Q: What surface of the target does the binder cover?

A: The target is a KTSC domain-containing protein from Comamonadaceae, and the binder, a nanobody, lies across one of its helices and the neighbouring loops. The helix offers alanines and a methionine, with acidic side chains nearby. The structures here are computed rather than measured, so every effect on binding is a prediction.

Q: Here is the target sequence: MPRQFTAPAALSDKPYVAIQAINVESNQVATIGYDAATKTLALTFTRGPGHVYHYPNVEPELHAEFMAAESKGKFFGEHIKPLPFDKFPARTNATTRSGGEATA

And here is the starting nanobody: EVQLVESGGGLVQPGGSLTLSCAASGFTVSSYSMAWYRQAPGKKRELVAAIFQNGQIIYMDSVKGRFTISRDNAKNSVYLQMNSLRAEDTAVYYCARLPTSSSTRRSWGQGTLVTVSS

The predicted pose of the binder on its target:
Amino acid sequence: MPRQFTAPAALSDKPYVAIQAINVESNQVATIGYDAATKTLALTFTRGPGHVYHYPNVEPELHAEFMAAESKGKFFGEHIKPLPFDKFPARTNATTRSGGEATA
Amino acid sequence: EVQLVESGGGLVQPGGSLTLSCAASGFTVSSYSMAWYRQAPGKKRELVAAIFQNGQIIYMDSVKGRFTISRDNAKNSVYLQMNSLRAEDTAVYYCARLPTSSSTRRSWGQGTLVTVSS
Repeated sequence: MPRQFTAPAALSDKPYVAIQAINVESNQVATIGYDAATKTLALTFTRGPGHVYHYPNVEPELHAEFMAAESKGKFFGEHIKPLPFDKFPARTNATTRSGGEATA
Repeated sequence: EVQLVESGGGLVQPGGSLTLSCAASGFTVSSYSMAWYRQAPGKKRELVAAIFQNGQIIYMDSVKGRFTISRDNAKNSVYLQMNSLRAEDTAVYYCARLPTSSSTRRSWGQGTLVTVSS
């Protein structure tokens, strides 16, 4: 039975607004960032061309559970992957670029 | 048995400060991600701040610069330092241990009431 979803998403033509992210320990997920004001989760992955994925409408609680998960890859597959997203070209500075360090 | 006991709530004037404490038993706080939530009357419980197992800390936008989460491993406790309190910070504050893939449920404390009188 063929899949019901469309072809892989094209790169977004929306303006890119950088979100501070940190490296995480995972086979699949390279970085996780979150902007509480816009409720936007930002991810990059360990494989592929390094595109930056922005997931809008992510509640702070879901971001916290993601950060707390033992397996970021499993959590991503179960809870994040089904969500709508915007895909942007790779950035050489996916971690802290305009705001300094993300840690407290 | 996992238990979380919050304390330190009370009545405070706008602009004042309070420190909330969360004493944990049945687990080691440094081995988990921990968080503070709050629930104002008639509102849903919302995340305030979290300290993750990897040391990363996050704050809700409305409390950044005013609240500080920390933990003390010797006392097996988590704290929330609240400065520059506002009437909108009035709520019951809850300590929580965040779930992992090996745990299907968040553990909660009983809550401690913070009232900021205008």

How do they meet?

A: In the binder's CDR2 loop, F52 rests on target A64, M67 and A68, I58 lies against target H63 and A64, and Q56 reaches target I22. S33 in CDR1 and L98 in CDR3 touch target A68, while CDR3's R106 forms a salt bridge with target E65. From the framework, L47 meets target P60 and E61, and D61 meets target A37. Each trial makes substitutions in the best binder so far, called the reference, and is compared with it.

Q: What does T100R do in CDR3?

A: It is expected to help greatly. Threonine only grazes target A68, A69 and E70. Arginine lies against E70, in the loop after the helix, and forms a salt bridge with it, while their backbones share a hydrogen bond. This pairing probably outweighs a new approach of like charges, binder D61 and target D35. The variant becomes the reference.

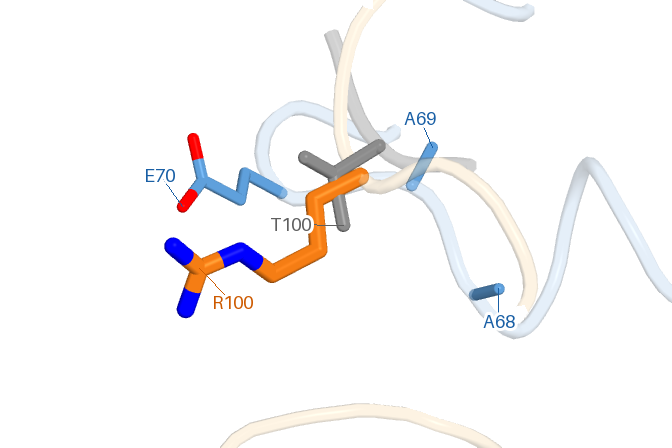
T100R is shown near target A68, A69 and E70, with the old side chain gray, the new one orange and target residues blue. The close-ups each come from a single predicted structure, whose polar contacts are dashed; the description keeps to bonds found in a majority of the models.

Q: What about R100T+R106K?

A: This pair is expected to hurt badly. In the reference, these arginines form salt bridges with target E70 and E65, respectively. The variant cannot be placed reliably on the target, so its contacts are unknown. Returning to threonine could explain the loss by itself, which leaves the lysine's effect unclear.

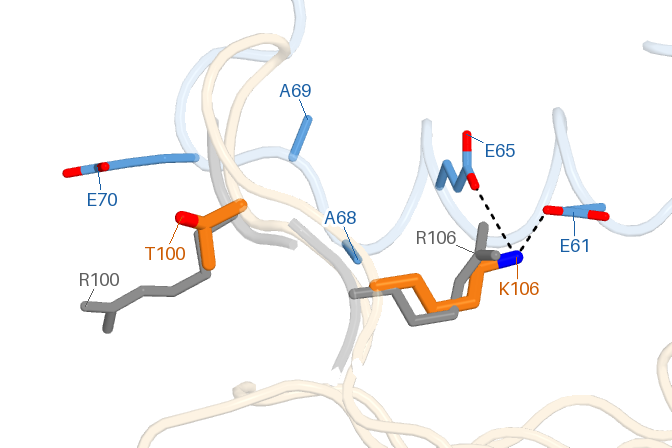
R100T+R106K is shown with target E61, E65, A68, A69 and E70.

Q: How does I58V+R100T fare?

A: It too is expected to hurt a great deal. Valine shortens the side chain that lies against target H63 and A64, and threonine removes the charge that pairs with target E70. No dependable arrangement emerges, and valine's share of the loss cannot be separated out.

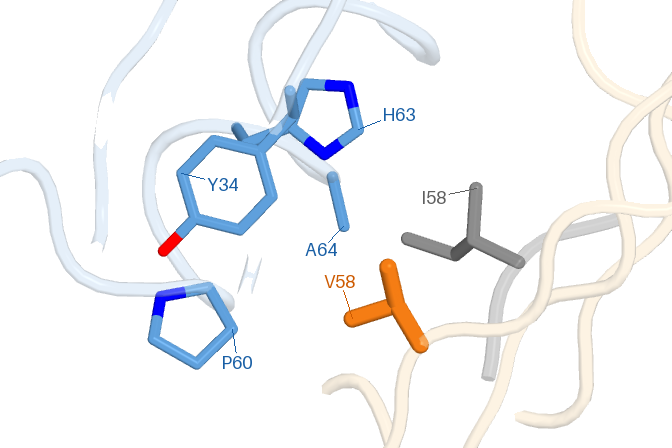
I58V appears beside target Y34, P60, H63 and A64.

Q: And S33K+F52I, in CDR1 and CDR2?

A: Together they are expected to hurt severely. A long, charged lysine replaces the small serine beside target A68, and a branched side chain replaces the ring over target A64, M67 and A68. Either might fit this nonpolar patch poorly, but the variant's placement is too uncertain to tell.

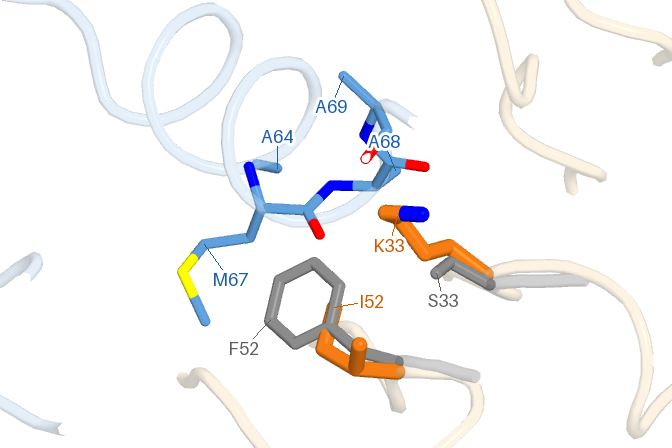
S33K+F52I is overlaid on the reference's pose, with target A64, M67, A68 and A69.

Q: What happens with R100T+S102T, both in CDR3?

A: The combination is expected to hurt substantially. T100 keeps the backbone hydrogen bond to target E70 but loses the salt bridge and close packing. Where S102 only brushes target K74 and E78, T102 sits against F75, E78 and H79 and hydrogen-bonds to E78. Binder D61 also ends its close approach to target D35. Apparently these gains cannot make up for the arginine.

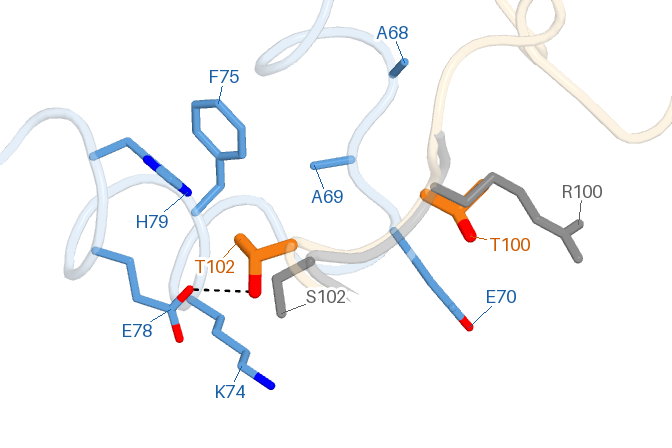
R100T+S102T is shown with target residues including E70, K74, F75, E78 and H79.

Q: What does F52G do alone?

A: Glycine here is expected to hurt sharply. It removes the whole side chain covering target A64, M67 and A68, and no trustworthy complex results. Alanines leave a shallow surface that a flat ring can approach closely, which suggests why phenylalanine matters here.

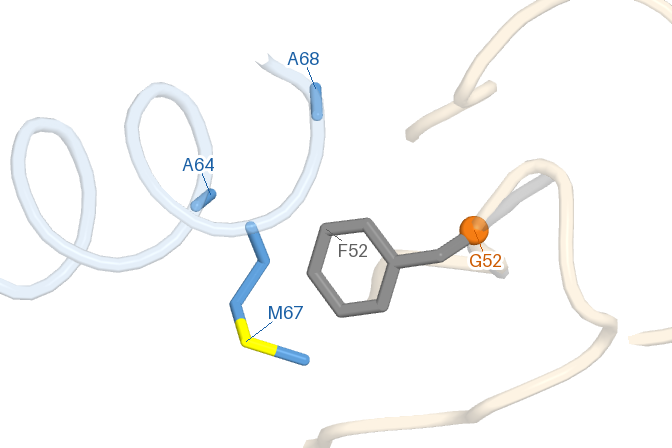
F52G is laid onto the reference's pose beside target A64, M67 and A68.

Q: How about P99I in CDR3?

A: That substitution is expected to hurt considerably. Proline makes only glancing contact with target A68 and A69, and isoleucine likewise skims these and E65. However, the binder shifts, and its Q56 leaves target I22. Proline restricts the backbone, so it may serve to hold the loop's shape.

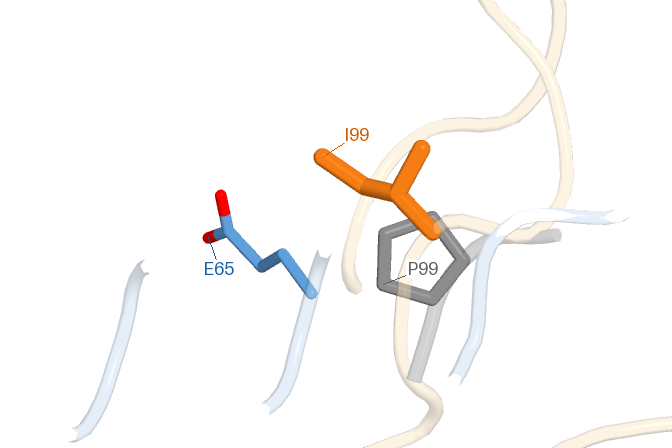
P99I is shown next to target E65.

Q: And F52A?

A: Like glycine, alanine is expected to hurt greatly. The ring's contacts with target A64, M67 and A68 give way to an uncertain placement. Since alanine lacks glycine's unusual flexibility, the missing ring is a likelier common cause than a loosened backbone.

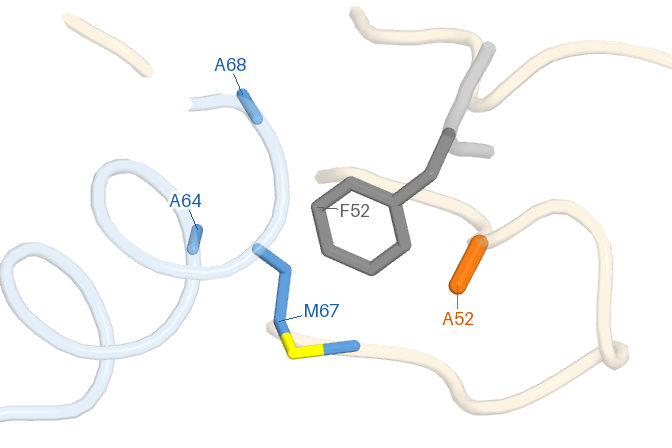
F52A appears with target A64, M67 and A68.

Q: What comes of I58V+R100N?

A: These substitutions are expected to hurt heavily. Valine trims the side chain touching target H63 and A64, while asparagine, though polar, has no charge for a salt bridge with target E70. The new contacts cannot be read with confidence, and neither substitution is isolated.

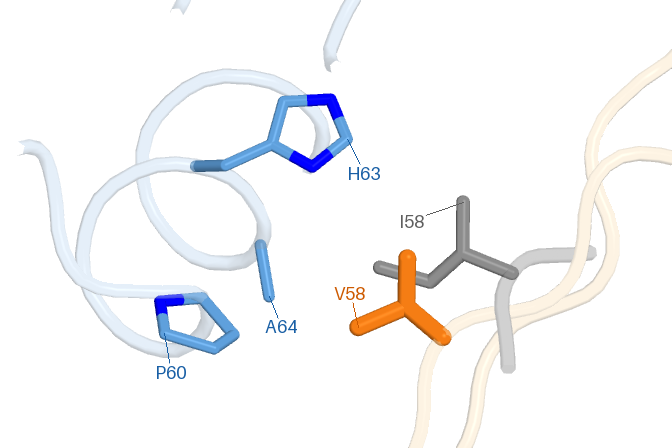
I58V is shown beside target P60, H63 and A64.

Q: What about S33G+I57T, in CDR1 and CDR2?

A: The pair is expected to help, and both substitutions enter the reference. Glycine has only faint contact with target A68, which serine rests against, and binder position 57 has no lasting target contact before or after. Elsewhere, binder Q53 gains a hydrogen bond to the backbone of target A68, and binder P99 settles against target E65. The like charges of binder D61 and target D35 separate, although binder R100 loses its salt bridge with target E70 in this model. A smaller residue at 33 may let its neighbours sit closer, but the credit belongs to the pair.

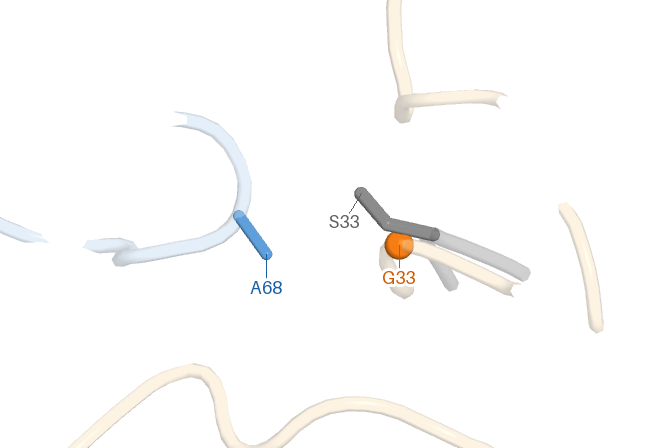
S33G is shown next to target A68.

Q: How does P99H compare with that reference?

A: It is expected to hurt markedly. Proline now lies against target E65, whereas histidine gives up that contact and merely brushes target A68 and A69. Taken with P99I, this suggests that proline's compact, constrained ring suits the loop.

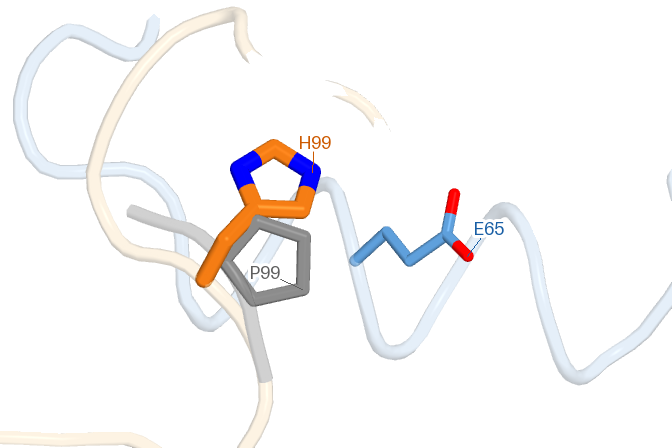
P99H appears beside target E65.

Q: And G33I+P99L?

A: Combined, they are expected to hurt badly. Isoleucine adds bulk close to target A68, and leucine replaces the proline on target E65. Crowding and an altered loop are both plausible, but without a reliable placement the contacts cannot settle it.

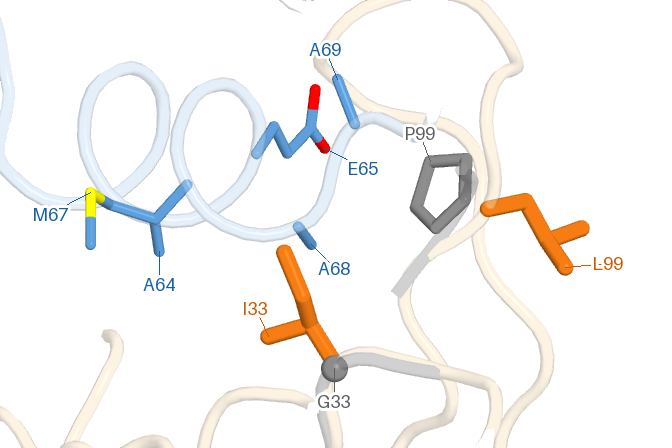
G33I+P99L is superimposed on the reference's pose, with target A64, E65, M67, A68 and A69.

Q: What does I58Y+Y59F do in CDR2?

A: This combination is expected to help, and it becomes the reference. Isoleucine touches target H63 and A64, while Y58 instead meets target Y34, on a strand, and P60, at the start of the helix. Aromatic rings often fit well against other rings, proline's included. Binder position 59 makes no steady target contact as either residue, so the visible change is at 58, though the trial does not separate their effects.

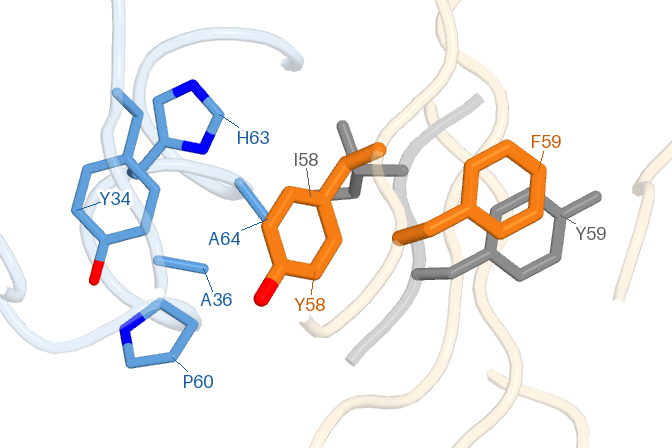
I58Y+Y59F is shown with target Y34, A36, P60, H63 and A64.

Q: What about reversing a charge with R100E?

A: The reversal is expected to hurt. In the current reference, R100 again has its salt bridge with target E70. Glutamate preserves the backbone hydrogen bond but puts a negative charge beside that acidic side chain, so repulsion in place of attraction is the likely cost.

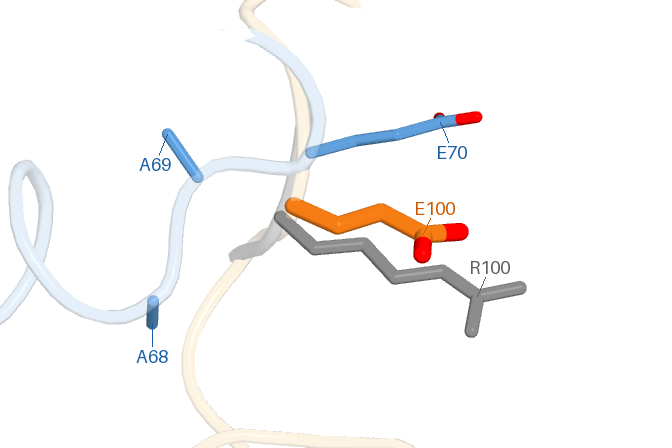
R100E appears near target A68, A69 and E70.

Q: And R106K by itself?

A: It is expected to make little difference, and the reference keeps arginine. Lysine also forms a salt bridge with target E65, so a positive charge seems sufficient here. That points to R100T as the main problem in the earlier R100T+R106K trial, although the reference has since changed.

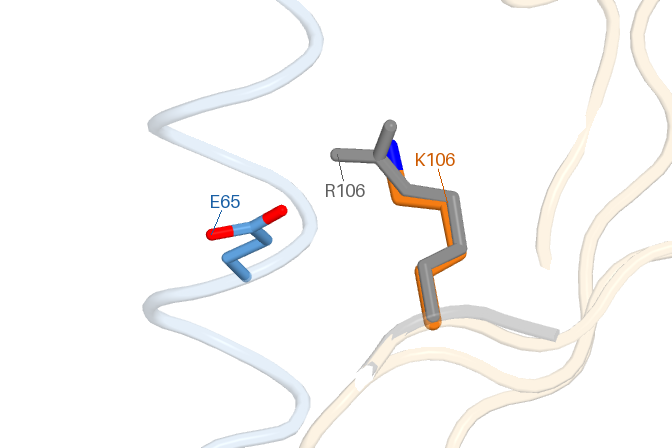
R106K is shown with target E65.

Q: How does F52L+S101R turn out?

A: These are expected to hurt a great deal. Leucine still touches target M67 and A68 but loses A64, and binder Y58 moves from target Y34 and P60 to H63. In CDR3, position 101 hardly reaches target E70 as either serine or arginine. The contact changes implicate leucine, without clearing S101R.

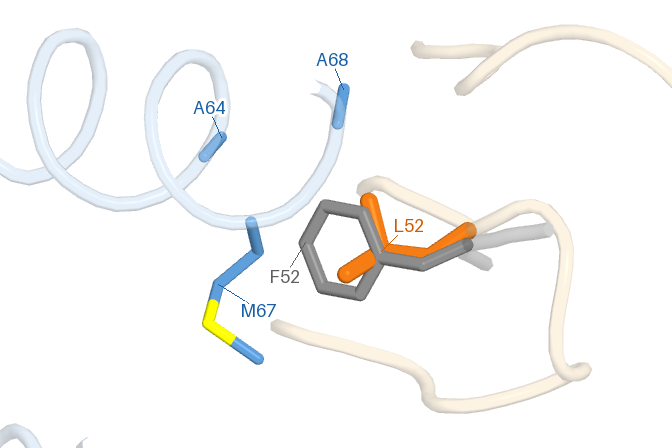
F52L is shown beside target A64, M67 and A68.

Q: What about F52Y?

A: Tyrosine is expected to hurt. It covers target A64, M67 and A68 just as phenylalanine does, so the contacts do not explain the result. One possibility is that its added hydroxyl is poorly accommodated at this nonpolar patch.

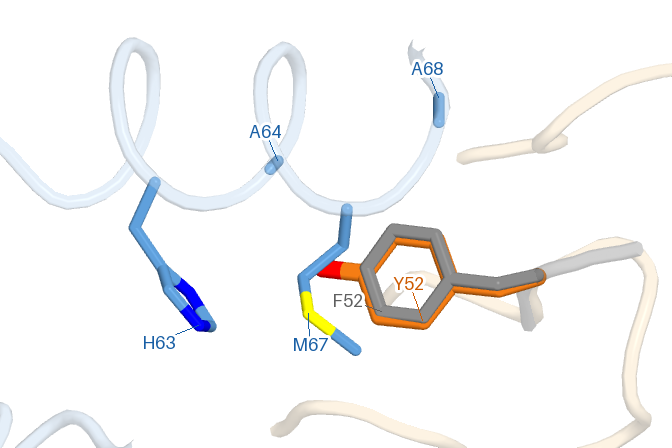
F52Y appears with target H63, A64, M67 and A68.

Q: What is the effect of Q53V+L98I, in CDR2 and CDR3?

A: The two together are expected to hurt. Glutamine lies against target A68 and hydrogen-bonds to its backbone. Valine's side chain cannot make that bond and has no lasting target contact. I98 keeps leucine's contacts with target A64 and A68 and adds E65, while binder P99 loses its contact with E65. The missing hydrogen bond is a plausible cause, though either substitution may contribute.

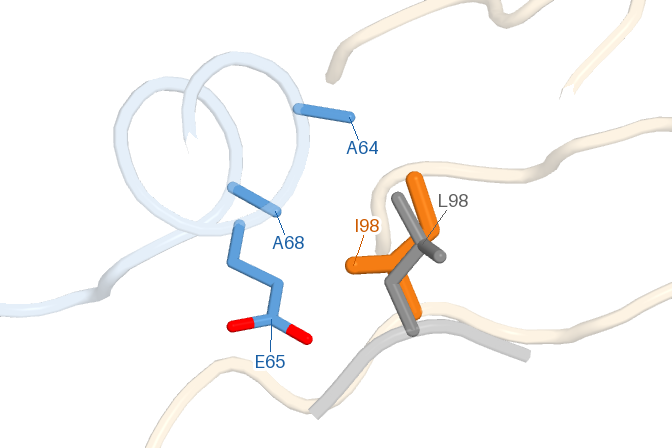
L98I is shown near target A64, E65 and A68.

Q: And F52L+F59M?

A: This pairing is expected to hurt severely. Leucine retains target M67 but loses A64 and A68, and binder position 59 still has no steady target contact. Binder Y58 leaves target Y34 and P60 to lie against and hydrogen-bond with target H63. Binder Q56 loses target I22, while binder Y37 gains target E61. Both variants containing F52L displace Y58, suggesting that the ring at 52 also helps seat the surrounding loop.

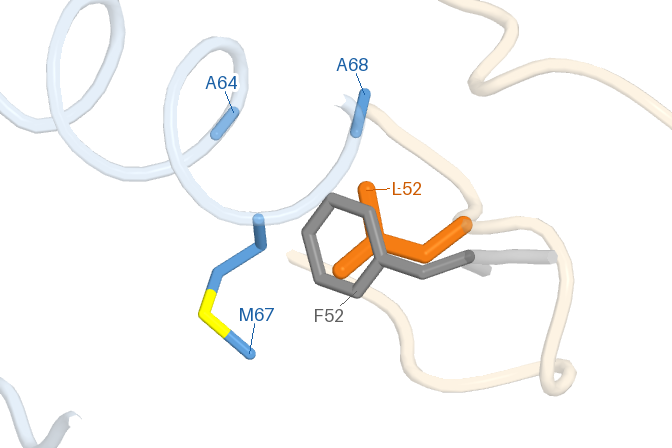
F52L appears alongside target A64, M67 and A68.

Q: Which design ranks highest overall?

A: The one carrying S33G+I57T+I58Y+Y59F+T100R. It is predicted to bind far better than the starting nanobody, and its interface is modelled with confidence.

Its sequence is: EVQLVESGGGLVQPGGSLTLSCAASGFTVSSYGMAWYRQAPGKKRELVAAIFQNGQTYFMDSVKGRFTISRDNAKNSVYLQMNSLRAEDTAVYYCARLPRSSSTRRSWGQGTLVTVSS

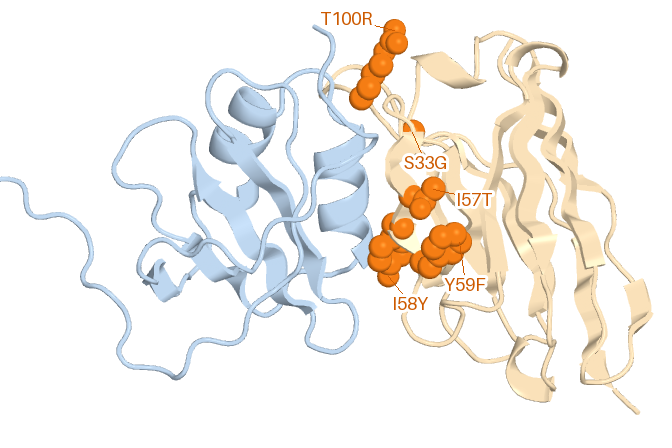
The whole complex is shown with the target pale blue, the binder pale orange and the side chains that differ from the start as orange spheres.

Q: What does this target want from a binder?

A: The predictions favor nonpolar cover over the helix, with positive charges facing the acidic residues beside it. At binder position 52, phenylalanine suits target A64, M67 and A68, with binder L98 alongside. Position 100 favors arginine opposite target E70, and position 106 accepts arginine or lysine opposite target E65.

Around that core, the favored binder has Q53 bonding to the backbone of target A68, P99 against target E65, and Y58 against target Y34 and P60. Its L47 and Q56 extend the footprint, and position 33 stays small. The support for G33 and Y58 comes with their partners, T57 and F59.

The predictions argue against shrinking the ring at binder position 52 or adding a hydroxyl to it, replacing P99, and putting a neutral or acidic residue at 100. Bulk at 33 and a nonpolar residue at 53 also look best avoided, though that evidence comes only from paired substitutions.